Scientist: The target is a DUF306 domain-containing protein: MKPLLALGLLAAALAGCAGKPVQLETERTYSVEWIGERPLIDNSHLTIILGEDGRAYGNAGCNHWFASYTRDGDKLSFSDAGSTRKMCAPALMEQENRFLQSLTTIERWDISPIDQLRLWPASGKPIRLWPDK

The starting antibody Fv is: VH: EVQLVQSGAEVKKPGASVKVSCKASGYTFTEYVMHWVRQAPGQGLEWIGGIFPGKSIPFYRRKFQGRVTMTADTSTSTVYMELSSLRSEDTAVYYCAREDHDINALEYWGQGTLVTVSS VL: DVQVTQSPSSLSASVGDRVTITCRSSESIDEDNPFNTLSWYLHKPGKAPQLLIYEISNRLSGVPDRFSGSGSGTDFTLTISSLQPEDFATYYCQQSDNLRYTFGQGTKVEIK

Predicted complex (target, then binder):
Amino acid sequence: MKPLLALGLLAAALAGCAGKPVQLETERTYSVEWIGERPLIDNSHLTIILGEDGRAYGNAGCNHWFASYTRDGDKLSFSDAGSTRKMCAPALMEQENRFLQSLTTIERWDISPIDQLRLWPASGKPIRLWPDK
Amino acid sequence: EVQLVQSGAEVKKPGASVKVSCKASGYTFTEYVMHWVRQAPGQGLEWIGGIFPGKSIPFYRRKFQGRVTMTADTSTSTVYMELSSLRSEDTAVYYCAREDHDINALEYWGQGTLVTVSS
Amino acid sequence: DVQVTQSPSSLSASVGDRVTITCRSSESIDEDNPFNTLSWYLHKPGKAPQLLIYEISNRLSGVPDRFSGSGSGTDFTLTISSLQPEDFATYYCQQSDNLRYTFGQGTKVEIK
């Protein structure tokens, strides 16, 4: 009498052991490429820097901007956003205002497969940023 | 017309804190970033950090993170810089300076405040 | 963080001399990005620092035309075409990068 060979219990595939290669970093400059469905105006410069004490700041194209932020894992939100009060060309001012408004809608972040930082609202397209060198 | 007037000289012992004030006049206080820069004896200029005074939102050079606190009082148009856990190497003249965001440089400076840290 | 290195650390010169001070940034500066730029300051003992040149080459109003700034990429120069008695001071280049400021170590210009 021969024993029945093996009920092959498929060993559960272990989830990938590799950690994420890129993290959202404090004191790192991230340059904006897209605000939702719109790319930046040529030669405009928008940035986000997350400070260590829950303070965020950067350039909004015409003005410097600032806010408070909170982060818990992939959750991210901005509050109390404001800016300096310089006047620039109307198109740059429109983009700046749209950027600052979009920050108030952000609820989470992720890193794309090409290492792009994405800040996501509840619905719609993200703010997309690259880390500076 | 723009003036930045700082508080007077201070003498402190190691481990103490110091709070330097900078009263601004001649412009709309909340519309410009205020920076702090120091110079130790025989040394060059060293940037400490800055503050957006309207919402009292500071940002610091990493070297000073955890020891420096910057605040603003819009009712008196005054910014403050507090440096804690003082060491002898913190002996310096401390300057406030207003950034002009049209030029991204420090155009207007306070007269400086000497802080001496000695045992 | 961006680092900025000045050369020389000190120099001796006479009134009327042409003085050149150089500044090297660890990262390239794009002339089209006003939020990442380079400025020059003058500092005398007992006085507040004084802005001379902003955005690489622009003299601040009231700065004599003997002062000029130039450069691109990582290399920048302050030139004083004919040194005057009031020009004996320490000069600093300063790079701004998104509201974060880095000063060079300074160049002391002394009377010969």

Colleague: Every structure, and every gain, loss or neutral effect, is a computational estimate rather than a measurement.

Scientist: Numbering each chain sequentially, with H: and L: for the antibody's heavy and light chains and no prefix for the target, would the L:L99→V mutant outcompete the starting design?

Colleague: Yes, it is predicted to, and it becomes the running best. In CDR-L3, leucine rests against Y57 and H64; valine keeps both and adds F66. Meanwhile H:V33 meets F66, and H:F52 leaves Y57, H64 and W65 for S83 and T84. The benefit may come from this resettling of the interface.

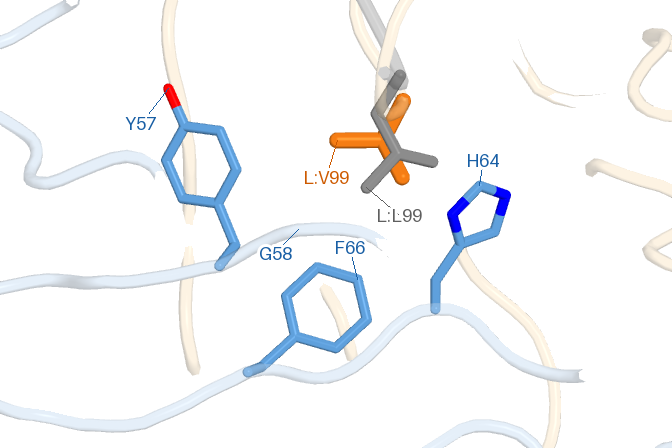
L:L99→V beside Y57, G58, H64 and F66, with the old side chain gray, the new one orange and target residues blue. Here and below, any dashes link polar atoms that lie close in one sampled model; the description keeps to bonds found in a majority of the models.

Scientist: Might the L:D32→F mutant be expected to bind more poorly?

Colleague: Yes, poorer binding is expected. This CDR-L1 aspartate makes a backbone hydrogen bond to H45, whereas phenylalanine only grazes that residue. The ring seems to unsettle the bond without finding a surface to cover.

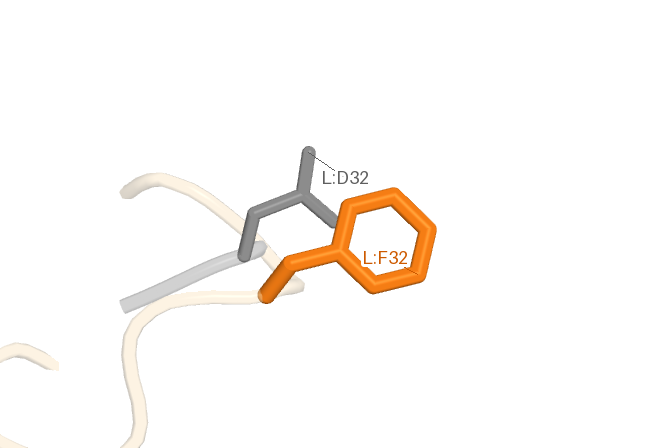
L:D32→F, with no target residue near enough to draw.

Scientist: Evaluate H:K55→V: better binder, worse binder, or equivalent?

Colleague: A far worse binder, by prediction. Lysine in CDR-H2 lies along D80 and G82. The valine mutant cannot be placed reliably on the target, so there are no new contacts to explain the loss.

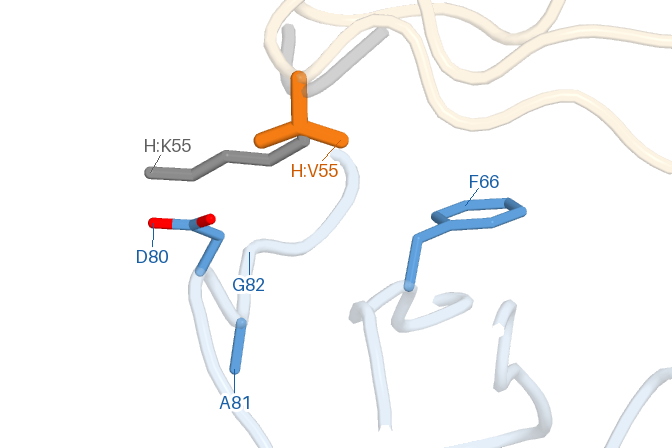
H:K55→V laid onto the earlier design's pose, near F66, D80, A81 and G82.

Scientist: Does H:K55→N improve binding, or is it a liability?

Colleague: It improves predicted binding and joins L:V99 in the running best. Where lysine simply leans on D80 and G82, asparagine hydrogen-bonds to the backbone of F66 and D80. Its short amide, able to donate and accept hydrogen bonds, appears well matched to this exposed main chain.

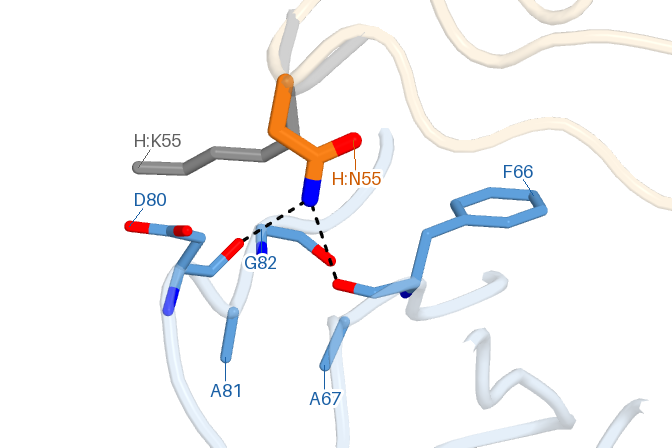
H:K55→N with F66, A67, D80, A81 and G82.

Scientist: Can you tell me whether L:F35→L improves or worsens binding?

Colleague: It worsens modelled binding. The CDR-L1 phenylalanine spreads across N59, G61, C62, N63 and H64, and leucine retains only N59. A broad, flat ring probably covers this stretch better than a branched side chain. A hydrogen bond gained between H:Q65 and D53 does not compensate.

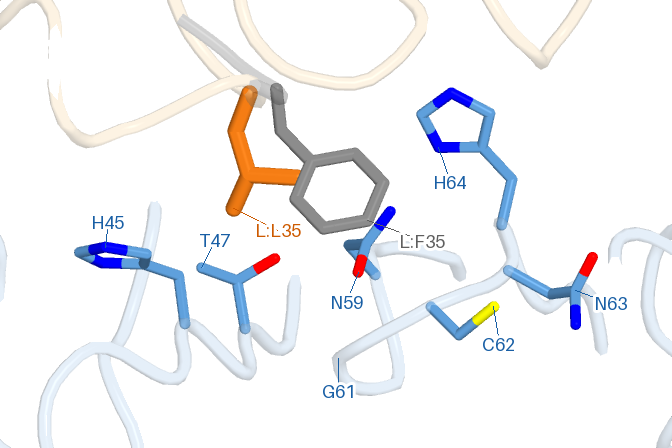
L:F35→L with H45, T47, N59 and G61 through H64.

Scientist: Predict the direction in which L:E27→Q shifts affinity.

Colleague: Neither direction; computed affinity is about the same, so the running best keeps glutamate. Neither residue at this CDR-L1 position touches the target consistently, which may be why removing the charge matters little. Elsewhere, H:N104 loses its hydrogen bond to H64 at no evident cost.

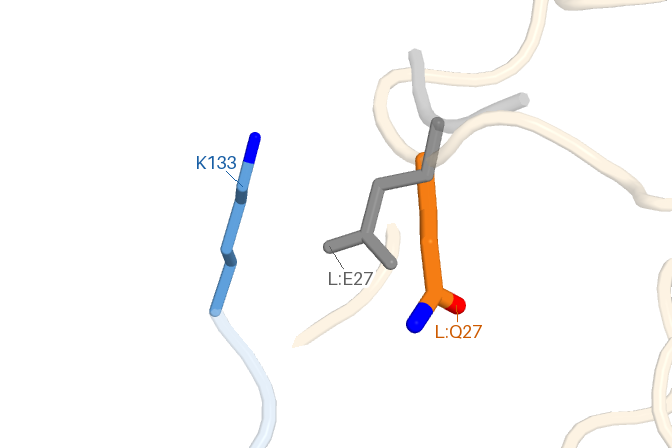
L:E27→Q with the target's K133.

Scientist: Would the H:V33→L mutant outcompete the running best?

Colleague: Plausibly not; the predictions have them evenly matched, and valine stays. In CDR-H1, valine touches F66, while the longer leucine also reaches H64 and T84. The bond from H:N104 to H64 disappears, however, and the extra packing brings no clear net gain.

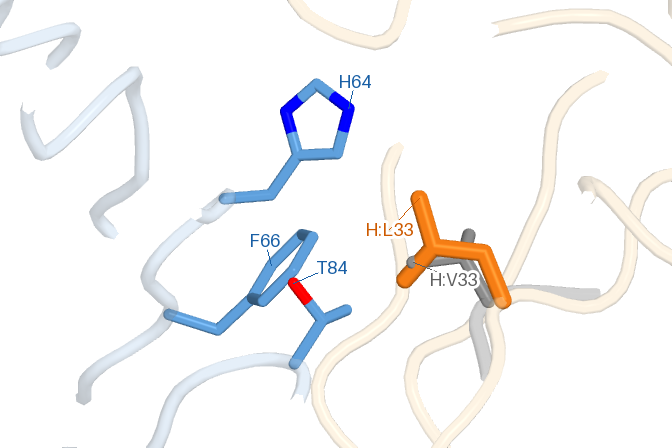
H:V33→L with H64, F66 and T84.

Scientist: Might H:N55→S be expected to weaken binding?

Colleague: Yes, much poorer binding is expected. Asparagine bonds to the backbone of F66 and D80, but with serine no dependable binding arrangement emerges. Serine may be too short to bridge them. Lysine does without that bridge, though, so its loss alone hardly explains so large a drop.

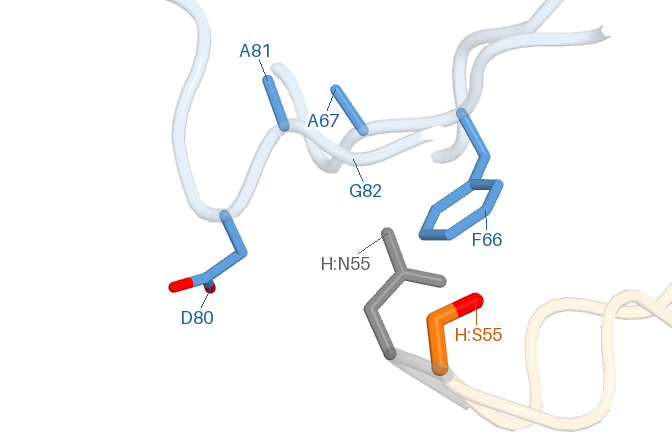
H:N55→S with F66, A67, D80, A81 and G82.

Scientist: Evaluate H:V33→L together with L:V99→L: better, worse, or equivalent?

Colleague: A better predicted binder, and the new running best, with H:N55 retained. H:L33 again extends from F66 to H64 and T84, and the restored L:L99 adds G58 to valine's Y57, H64 and F66. H:E99 and H:N104 lose their hydrogen bonds to H64, and H:H101 leaves T84.

H:V33→L alone is neutral, and valine beats leucine at L:99 in the starting design, so these preferences depend on context. The leucines may work together, enclosing H64 and F66 from both chains and replacing polar contacts with close packing.

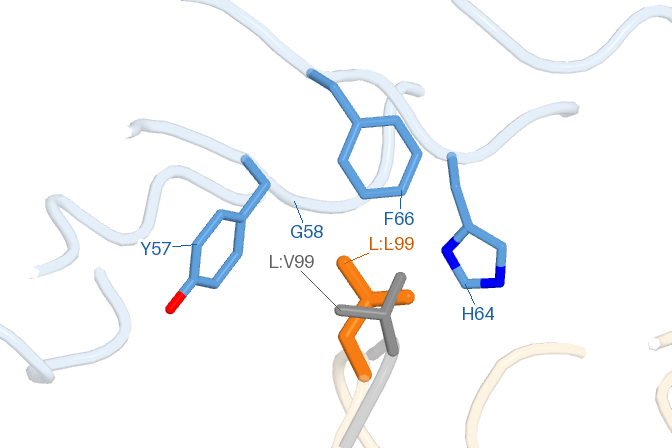
L:V99→L with Y57, G58, H64 and F66.

Scientist: Does H:E99→R improve binding, or is it a liability?

Colleague: It is predicted to be a severe liability. This CDR-H3 glutamate now only brushes H64, yet the arginine mutant has no trustworthy placement. The contacts don't explain that; perhaps a larger, oppositely charged side chain cannot be accommodated so near the packed center.

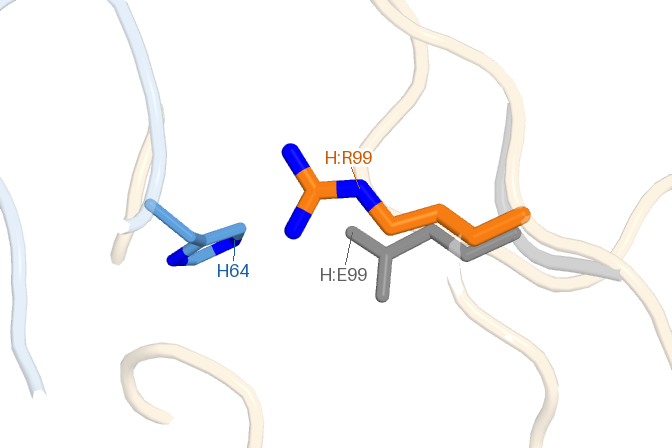
H:E99→R laid onto the earlier design's pose, near H64.

Scientist: Can you tell me whether L:L99→S helps or hurts binding?

Colleague: It hurts predicted binding greatly. Leucine's packing against Y57, G58, H64 and F66 gives way to a serine hydrogen bond with H64. H:E99 and H:N104 regain their bonds to H64, and H:H101 returns to T84. This aromatic patch apparently needs nonpolar cover, which leucine or valine supplies, more than polar partners.

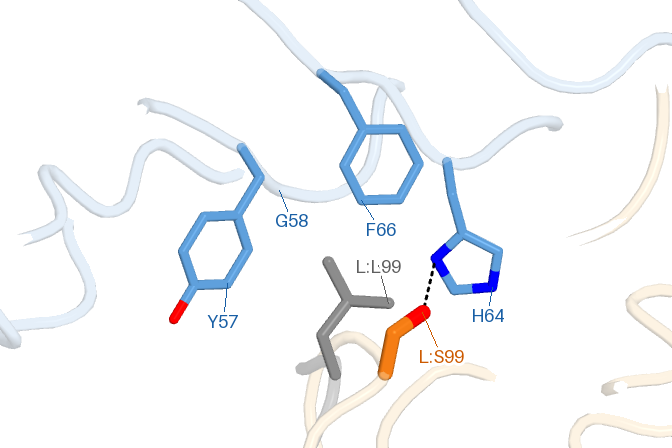
L:L99→S with Y57, G58, H64 and F66.

Scientist: Predict which way L:F35→I shifts affinity.

Colleague: Downward; affinity is expected to drop. Isoleucine holds N59 and H64 but gives up G61, C62 and N63. Nearby, the hydrogen bonds from L:D32 to H45 and L:N98 to N59 vanish, although others form, from L:N33 to N59 and H:E99 to H64. As with leucine, being hydrophobic seems insufficient without the ring's shape.

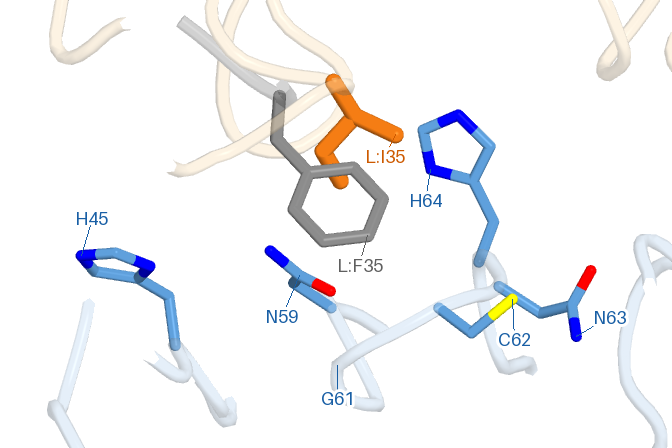
L:F35→I with H45, N59 and G61 through H64.

Scientist: Would a mutant with H:L33→I and H:N55→K outcompete the running best?

Colleague: No, it is predicted to lose by a wide margin. Isoleucine keeps H64 and T84 but loses F66. Lysine touches F66 without asparagine's backbone bonds, and H:F52 moves from G82, S83 and T84 to H64. The earlier advantage of asparagine suggests that lysine contributes, but neither change's share can be separated here.

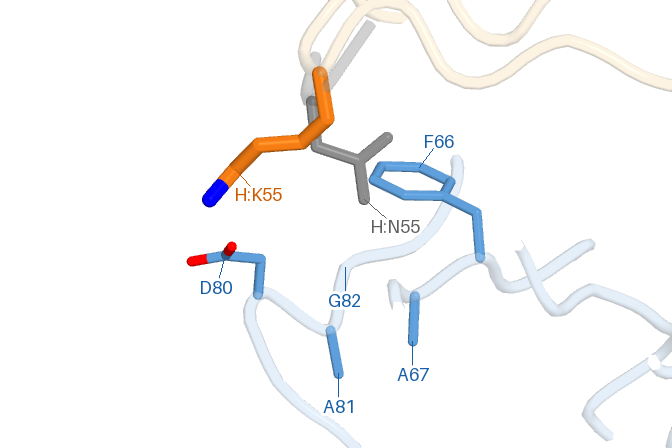
H:N55→K with F66, A67, D80, A81 and G82.

Scientist: Might H:F52→H with H:I57→V be expected to bind more poorly?

Colleague: Yes, far poorer binding is expected. Both sit in CDR-H2. Histidine keeps F66, G82 and S83 and adds a hydrogen bond to the S83 backbone, but loses T84. Valine meets R55, F66 and A67, just as isoleucine does. Gains elsewhere, including a bond from L:N98 to T29, bring no rescue. Reduced nonpolar bulk around F66 could be responsible, through either change or both.

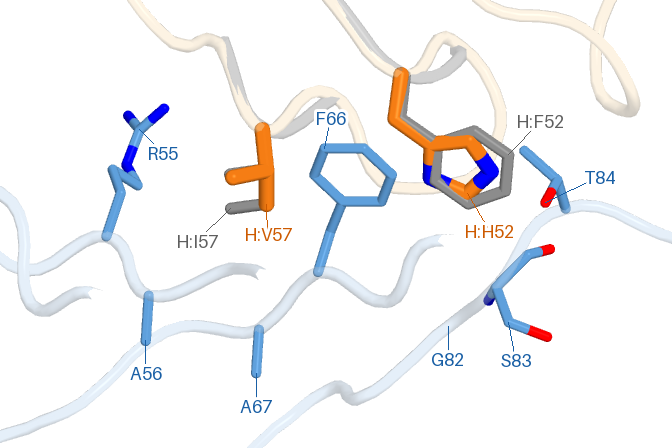
H:F52→H and H:I57→V with R55, A56, F66, A67, G82, S83 and T84.

Scientist: Which design is best overall?

Colleague: The one carrying H:V33→L and H:K55→N, with L:99 back at its original leucine. It is predicted to bind far better than the start, and its interface is modelled with confidence: VH: EVQLVQSGAEVKKPGASVKVSCKASGYTFTEYLMHWVRQAPGQGLEWIGGIFPGNSIPFYRRKFQGRVTMTADTSTSTVYMELSSLRSEDTAVYYCAREDHDINALEYWGQGTLVTVSS VL: DVQVTQSPSSLSASVGDRVTITCRSSESIDEDNPFNTLSWYLHKPGKAPQLLIYEISNRLSGVPDRFSGSGSGTDFTLTISSLQPEDFATYYCQQSDNLRYTFGQGTKVEIK

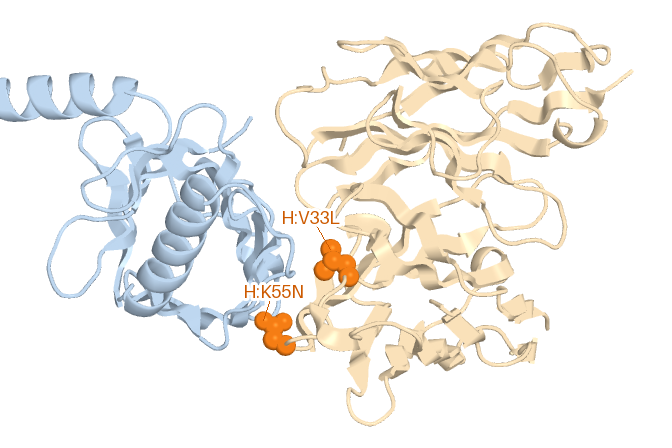
The whole final complex, with the target pale blue, the binder pale orange and side chains that differ from the start as orange spheres.

Scientist: What does this target want from a binder?

Colleague: The predictions favor nonpolar cover over Y57, H64 and F66, best supplied here by leucines at both H:33 and L:99. They favor an aromatic ring at L:35, across N59 and G61 through H64, and asparagine at H:55 to bond with the backbone of F66 and D80. They also support keeping H:F52 and H:I57, tested only as a pair, and L:D32 beside H45.

They argue against valine or serine at H:55, serine at L:99, leucine or isoleucine at L:35, phenylalanine at L:32 and arginine at H:99. Around H64 especially, they disfavor giving up close packing for extra hydrogen bonds.